# Redesigning a minibinder for a methyltransferase domain protein

The target was a methyltransferase type 11 domain-containing protein from Caulobacteraceae.

Target sequence: MNFGPASGLGVEDGTADVVLVARAFHNWARADLTDRYMAEFFRALKPGGILAVEQHRAEEGLNATDTASTGYVPESYVIRAAQAAGFELDARSELNANAADDRDHPFGVWTLPPVRRTEQGGRTLTEAERAAFDAIGESDRMTLRFRKPE

Starting binder: MDEAEIERILEEALKDENLPSFIKEILKEAKKNRLIIGAYRSDNNFILEVLFGGKRIIIIIEKKRQ

Here is the predicted structure of the unmutated complex.
């Protein structure tokens, strides 16, 4: 069984119980592929199946194509894309929220743990900067559960 | 299904610094029980198919950016 964007998820229609997406939406937003991937998730899931999303959360009101290059997308962007594909928002949680994340980092979200990027493009963080970003912890993230109707 | 390719992708994913801890635990348990039945690299993501808790789960996670 092969997965890929051209062949979709490589799963027969209506056979998956859960699709779990972690920290991937910004890549699709950048490439204008979000609707395509959402449609594939909807097709692959059983009626009543679950799409679960964890994603670095941009400030509301910002344009997702602008924020995506730094690894962040607005929660409303994800919710609208899922609903447009036919999903119902089933639950949301602030479990992964982090108020310390101001989303303004030298190497985008990847400056923060767990990636902890410390050098890129001729810029190297000082020890103090590294410690400050480590102290923020992981990004502020949305935690969403969508359901394919029965 | 190419089991050698699945193993290579899985090992790359498990050592990826961007991997959330709860995903890491799911993948480790699934690997131990031979329940990872598909794996793929697509765009900047790993895509894994797992049998877990009697359910068929498709997991999509970001690869570490190079």

Every structure and every effect on binding described here was computed by a predictive model rather than measured.

## Step 1. Binder position 66

Changing the binder's terminal Gln66 to Ala made essentially no predicted difference. Both residues only grazed target Arg117, so shortening the side chain removed little from the interface. The starting design remained the current lead.

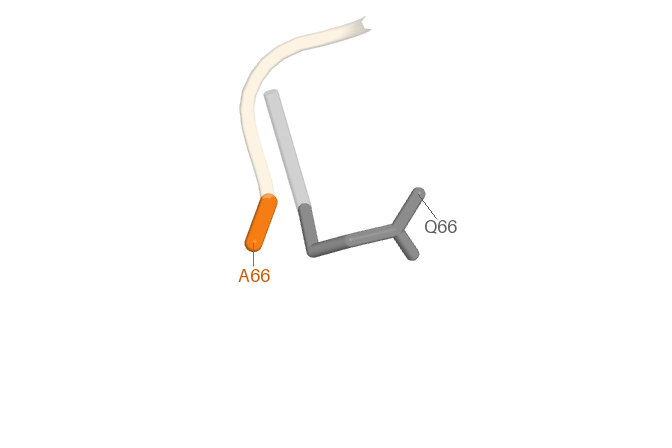
Gln66 to Ala, with no target residue near enough to draw; close-ups show old side chains in gray, new ones in orange and target residues in blue. Throughout, dashed lines are the polar contacts of just the one model drawn; only those that persist from model to model count as bonds in the text.

## Step 2. Binder position 22

Phe22 to Leu, in the second helix, was neutral by the score and was not kept. The aromatic ring had rested against target Leu20, whereas leucine found no lasting partner. That contact seemed dispensable, perhaps because binder Ile23 and Ile59 also covered Leu20.

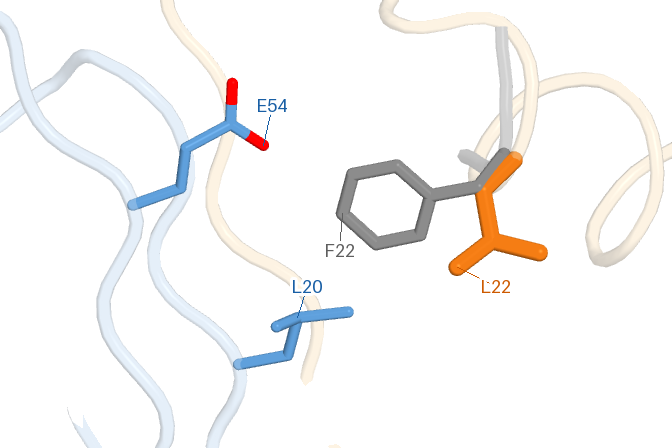
Phe22 to Leu, with target Leu20 and Glu54.

## Step 3. Binder positions 43, 61 and 62

Asp43 to Pro, Ile61 to Val and Glu62 to Tyr together gave a large predicted loss. Proline removed a loop's hydrogen bond to target Tyr37. On the third strand, position 61 stayed marginal, while tyrosine traded glutamate's hydrogen bonds to target Ala22, His26 and Trp110 for contact with Asn27. Either polar site could have contributed.

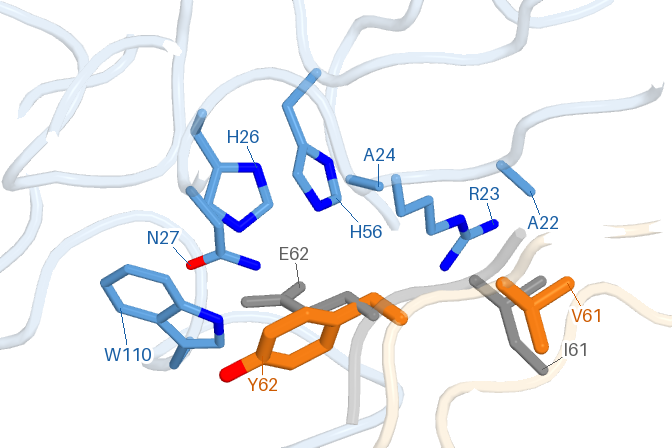
Glu62 to Tyr and Ile61 to Val, with target Ala22, His26, Asn27 and Trp110.

## Step 4. Binder positions 57, 59 and 62

The combination of Ile57 to Lys, Ile59 to Val and Glu62 to His was expected to hurt. The binder shifted, and its third strand changed partners: position 57 moved from target Val18 to Asp17, position 59 from Leu20 to Val18, and the backbone pairing of position 62 from Ala22 to Leu20. This suggested a slip into a less favorable strand register.

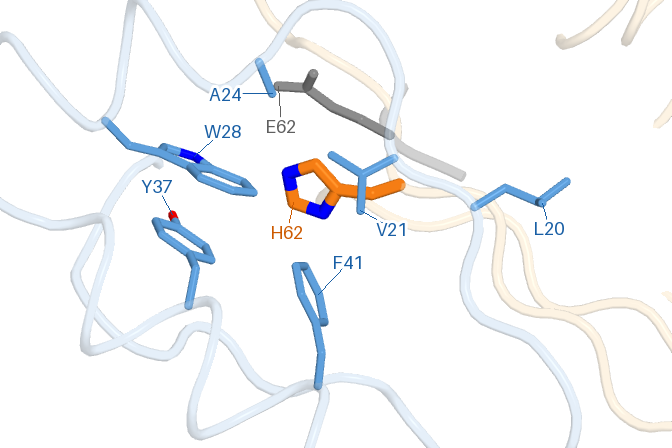
Glu62 to His, with the old binder overlaid on the new pose, near target Leu20, Trp28, Tyr37 and Phe41.

## Step 5. Binder position 62

On its own, Glu62 to Leu was far inferior by the score. Glutamate had hydrogen-bonded to target His26 and Trp110 and paired with the Ala22 backbone; leucine merely brushed Arg23, His26 and Asn27. Giving up those contacts without establishing replacements was a plausible cause.

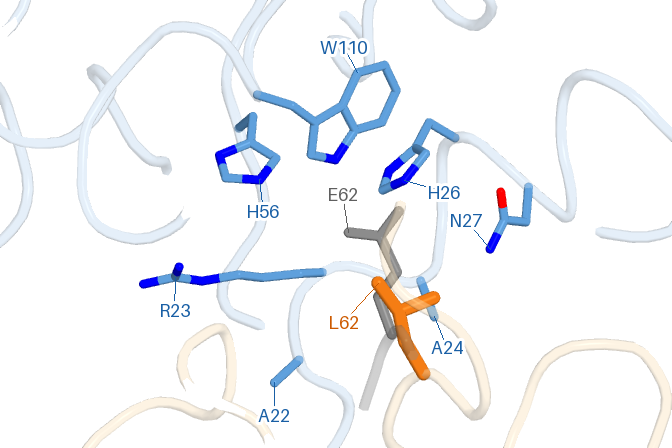
Glu62 to Leu, with target Arg23, His26, Asn27 and Trp110.

## Step 6. Binder position 38

A large predicted gain came from Gly38 to Ala, in the first strand. Neither residue consistently touched the target, so direct contacts did not explain it. Alanine restricts a backbone more than glycine does and may have steadied the binder's sheet.

Elsewhere, binder Ile47 reached target Leu9, and binder Glu62 gained a hydrogen bond to target Asn27 while losing its Ala22 pairing. This design became the current lead.

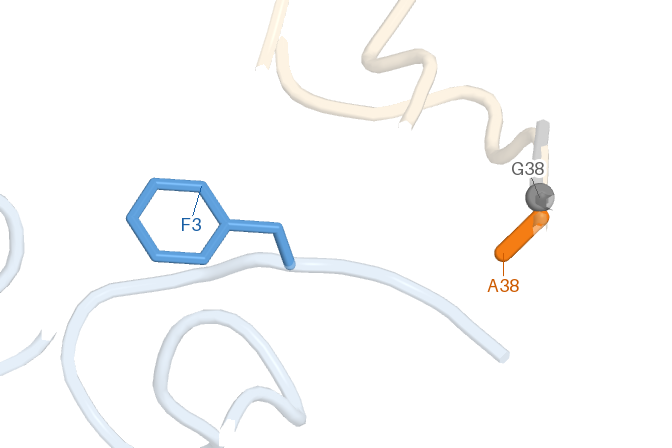
Gly38 to Ala, with target Phe3.

## Step 7. Binder positions 45, 58 and 65

Asn45 to Ile, Ile58 to Tyr and Arg65 to Phe produced a predicted loss. On the second strand, isoleucine met target Phe3 but could not supply asparagine's hydrogen bond to target Asn27. Binder Tyr58 kept its strand pairing and reached target Met1 and Leu9, but left Val19. In the tail, Phe65 stayed against target Trp110 and removed a positive charge near Arg30 and Arg117. Any benefit from that relief was apparently outweighed.

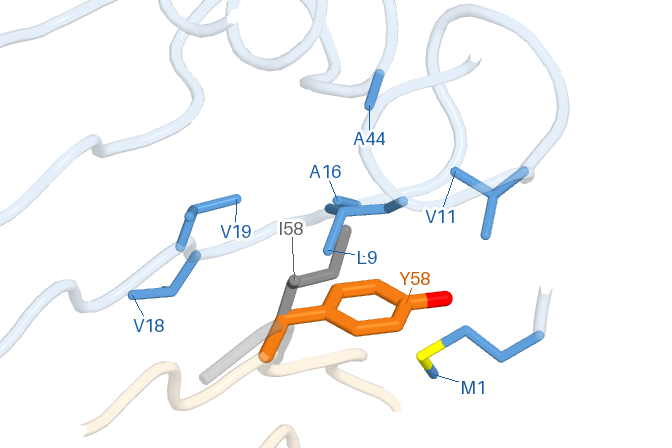
Ile58 to Tyr, with target Met1, Leu9, Val11, Ala16 and Val19.

## Step 8. Binder position 42

Ser42 to Asn, in the first strand, was inferior by the score. Both residues touched target Phe3 and hydrogen-bonded to its backbone. However, the bonds from binder Asp43 to target Tyr37 and from binder Asn45 to target Asn27 disappeared, suggesting that the larger amide disturbed its neighbors.

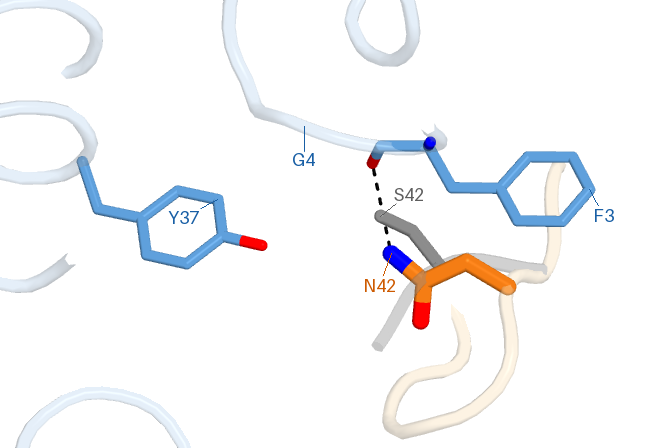
Ser42 to Asn, with target Phe3, Gly4 and Tyr37.

## Step 9. Binder position 56

Changing Arg56 to Ser was expected to hurt badly. This third-strand position kept its backbone bonds to target Asp17 and Val18, but serine no longer lay against Ala16. Strand pairing probably needed support from a side chain long enough to cover that nonpolar spot.

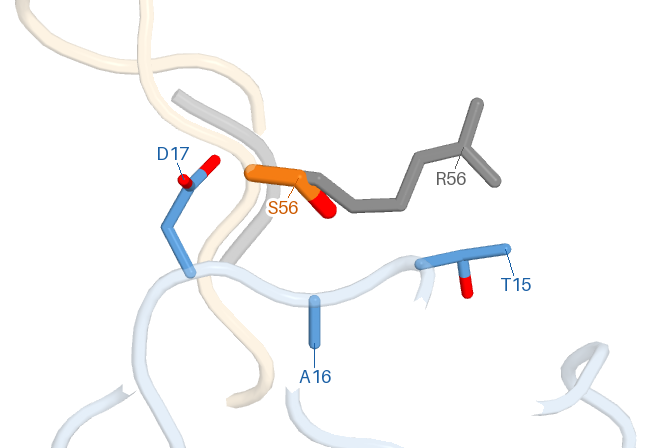
Arg56 to Ser, with target Thr15, Ala16 and Asp17.

## Step 10. Binder positions 22, 56 and 57

Together, Phe22 to Tyr, Arg56 to Leu and Ile57 to Leu were superior by the score. Tyrosine retained the contact with target Leu20 and, with its hydroxyl, added a hydrogen bond to Glu54. Binder Leu56 covered target Ala16 without a charge and preserved the backbone pairing, while binder Leu57 still met target Val18.

The new bond was an attractive explanation, but no change was isolated. All three joined Ala38 in the current lead.

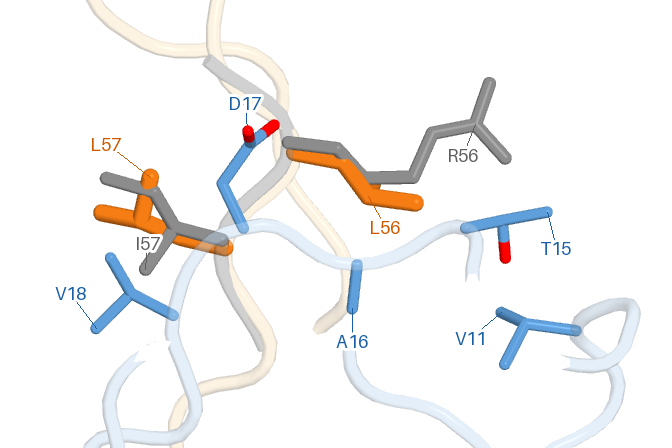
Arg56 to Leu and Ile57 to Leu, with target Ala16, Asp17 and Val18.

## Step 11. Binder position 45

Asn45 to Glu brought a predicted loss. Asparagine had hydrogen-bonded to target Asn27 and the Ala24 backbone, whereas glutamate bonded to Trp28 instead. A short amide, able both to donate and to accept hydrogen bonds, probably suited this site better than a longer carboxylate.

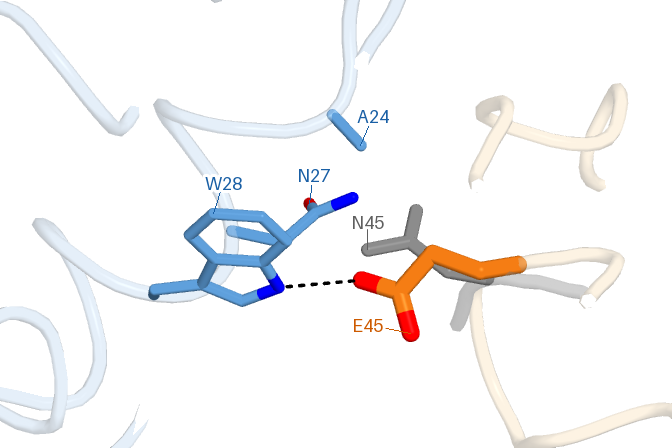
Asn45 to Glu, with target Ala24, Asn27 and Trp28.

## Step 12. Binder position 40

Tyr40 to Asp, on the first strand, was far inferior by the score. Tyrosine had lain against target Gly4 and Leu9 and hydrogen-bonded to the Leu9 backbone. Aspartate scarcely reached Gly8 and Leu9, and was probably too short and polar to replace the ring. Binder Ser42 and Asp43 also lost their bonds to target Tyr37.

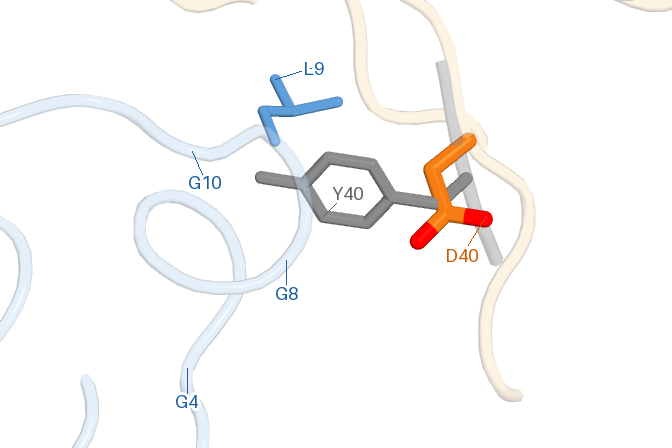
Tyr40 to Asp, with target Gly4, Gly8, Leu9 and Gly10.

## Step 13. Binder position 62

The change of Glu62 to Pro left predicted binding about level and was not adopted. Hydrogen bonds to target His26, Asn27 and Trp110 vanished, but the proline ring settled against Arg23 and Ala24. Unlike leucine in step 5, proline made firm substitute contacts, which may have compensated, although the two were tried in different leads.

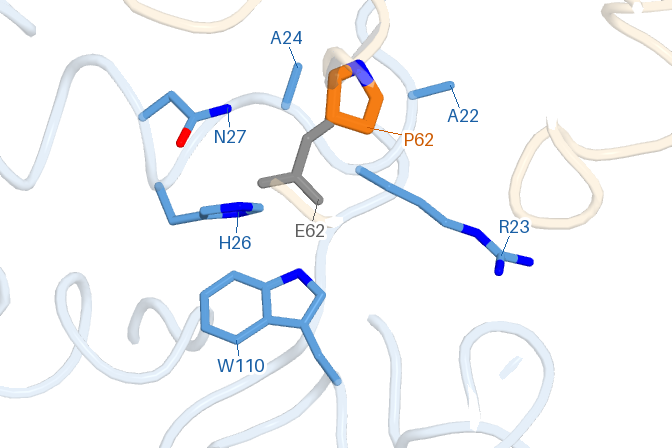
Glu62 to Pro, with target Arg23, Ala24, His26, Asn27 and Trp110.

## Step 14. Binder positions 22, 62 and 65

A large predicted loss followed Tyr22 to Gln, Glu62 to Phe and Arg65 to Gln. Binder Gln22 lost both target Leu20 and Glu54. Phenylalanine touched target Ala24 and Asn27 but lacked glutamate's hydrogen bonds, and binder Gln65 left target Trp110 to bond with Asn27. Separate patches thus lost contacts at once, and the cost could not be apportioned.

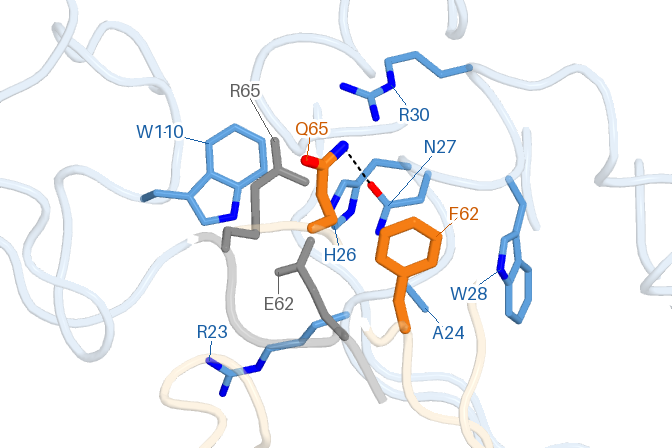
Glu62 to Phe and Arg65 to Gln, with target Ala24, His26, Asn27, Arg30 and Trp110.

## Step 15. Binder positions 42, 57 and 58

Ser42 to Asn, Leu57 to Ile and Ile58 to Val were expected to hurt severely. Asparagine touched target Met1 in place of serine's hydrogen bonds to Asn2, Phe3 and Tyr37. Position 57 still met target Val18, but the shorter valine at 58 no longer reached Ala16. Step 8 made the asparagine a suspect, and thinner strand packing may have added to the loss.

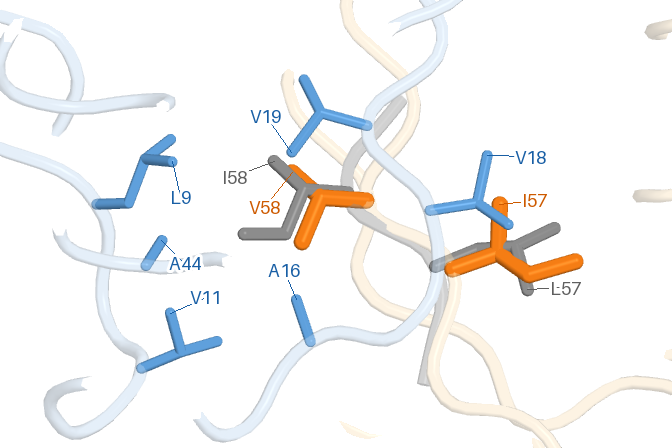
Ile58 to Val and Leu57 to Ile, with target Leu9, Ala16, Val18 and Val19.

## Step 16. Binder positions 17, 41 and 56

Combining Glu17 to Phe, Arg41 to Ser and Leu56 to Phe gave a large predicted loss. Loop position 17 loosened its contact with target Pro114, and first-strand position 41 lost a faint one with target Asn2. Binder Phe56 kept target Ala16 and added Val11 and Thr15, yet hydrogen bonds to target Tyr37 and Ala24 disappeared elsewhere. Broader contact at one position did not ensure a better interface.

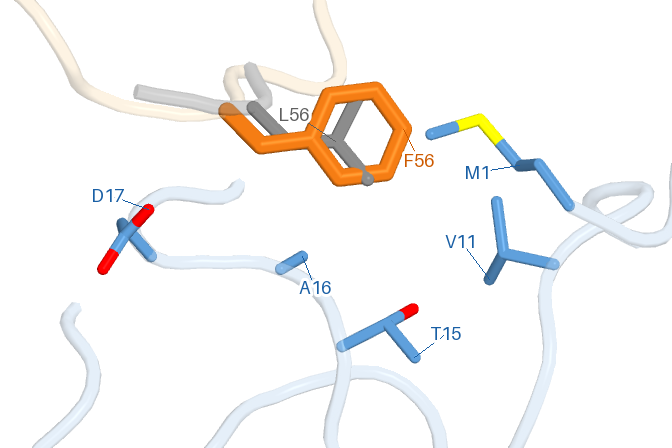
Leu56 to Phe, with target Val11, Thr15, Ala16 and Asp17.

## Step 17. Binder position 55

By the score, Lys55 to Leu was far inferior. Both versions of this third-strand residue lay against target Asp17, so the local contacts did not explain the result. Lysine's positive charge may have complemented the aspartate. Farther away, binder Tyr22 and Ile47 lost contact with target Leu20 and Leu9, respectively.

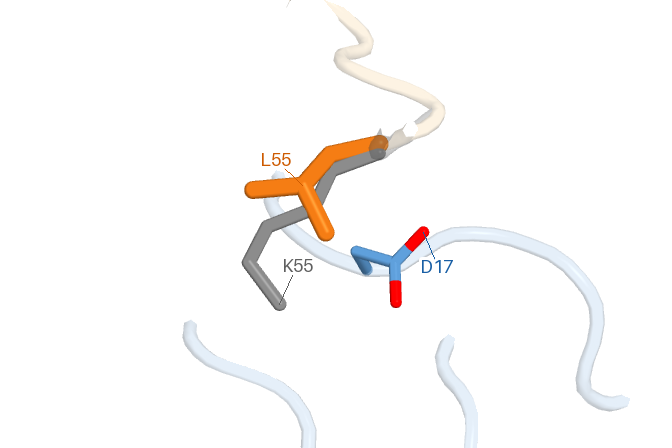
Lys55 to Leu, with target Asp17.

## Step 18. Binder positions 45, 47 and 61

Asn45 to Lys, Ile47 to Leu and Ile61 to Val led to a large predicted loss. Lysine gave up the bonds to target Ala24 and Asn27 and only skimmed Tyr37, while leucine retained little contact with target Leu9. Valine moved closer to target Ala22, apparently without offsetting these second-strand losses.

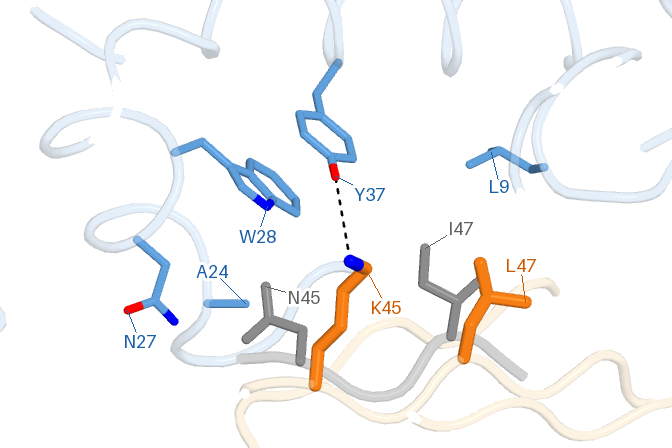
Asn45 to Lys and Ile47 to Leu, with target Leu9, Ala24, Asn27 and Tyr37.

## Step 19. Binder positions 55, 60 and 62

Lys55 to Arg, Ile60 to Leu and Glu62 to Tyr were expected neither to help nor to hurt appreciably, and were not kept. Arginine preserved a positive charge beside target Asp17. Leucine still met target Trp28 and Phe41 but lost Val21 and the Ala22 backbone bond. Tyrosine touched target Asn27 without glutamate's hydrogen bonds.

The binder also shifted, and new contacts, including a hydrogen bond from its Asn18 to target Trp110, may have compensated.

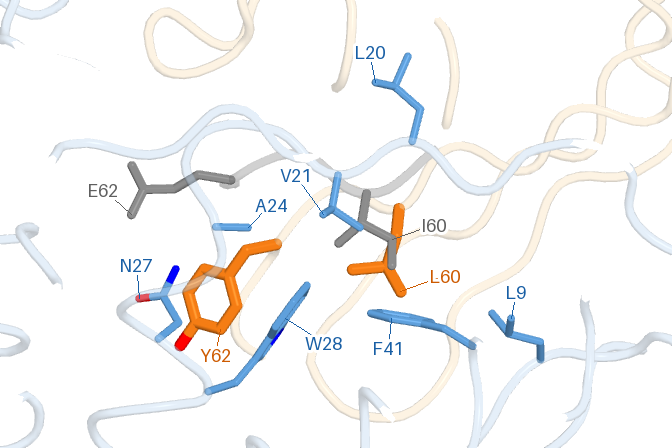
Ile60 to Leu and Glu62 to Tyr, with target Val21, Asn27, Trp28 and Phe41.

## The resulting design

The best design was that of step 10, carrying Phe22 to Tyr, Gly38 to Ala, Arg56 to Leu and Ile57 to Leu. It showed a large predicted gain over the start, and its interface was modelled with confidence.

Final binder: MDEAEIERILEEALKDENLPSYIKEILKEAKKNRLIIAAYRSDNNFILEVLFGGKLLIIIIEKKRQ

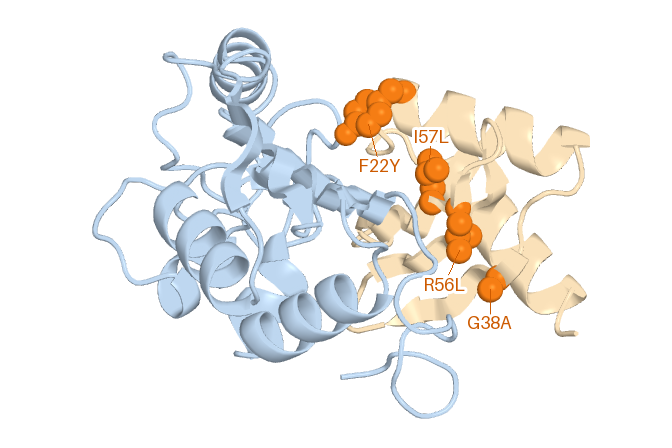
The final complex, with the target pale blue, the binder pale orange and side chains that differ from the start as orange spheres.

## What this target wants from a binder

The predictions favored a strand that paired, through binder positions 56, 58 and 60, with the target backbone between Asp17 and Ala22. Leucines and isoleucines at binder positions 56 to 60 covered a nonpolar surface including target Ala16, Val18 to Val21, Trp28 and Phe41. A positive residue at binder position 55 appeared to suit target Asp17.

Beside this strand, the favored binder had Tyr40 and Ile47 against target Leu9, with short polar residues nearby: Ser42 and Asp43 bonded to target Tyr37, and Asn45 to target Ala24 and Asn27. Binder Tyr22 joined target Leu20 and Glu54, although its benefit was never isolated. Binder Glu62 supplied hydrogen bonds to target His26, Asn27 and Trp110; its replacements broke even only when other contacts formed. Alanine was strongly preferred to glycine at binder position 38, despite having no lasting target contact.

For the binder, the predictions argued most clearly against aspartate at 40, leucine at 55 or 62 and serine at 56, and also against asparagine at 42 and glutamate at 45. Overall, they favored keeping the strand register, the nonpolar packing and the neighboring hydrogen bonds intact together.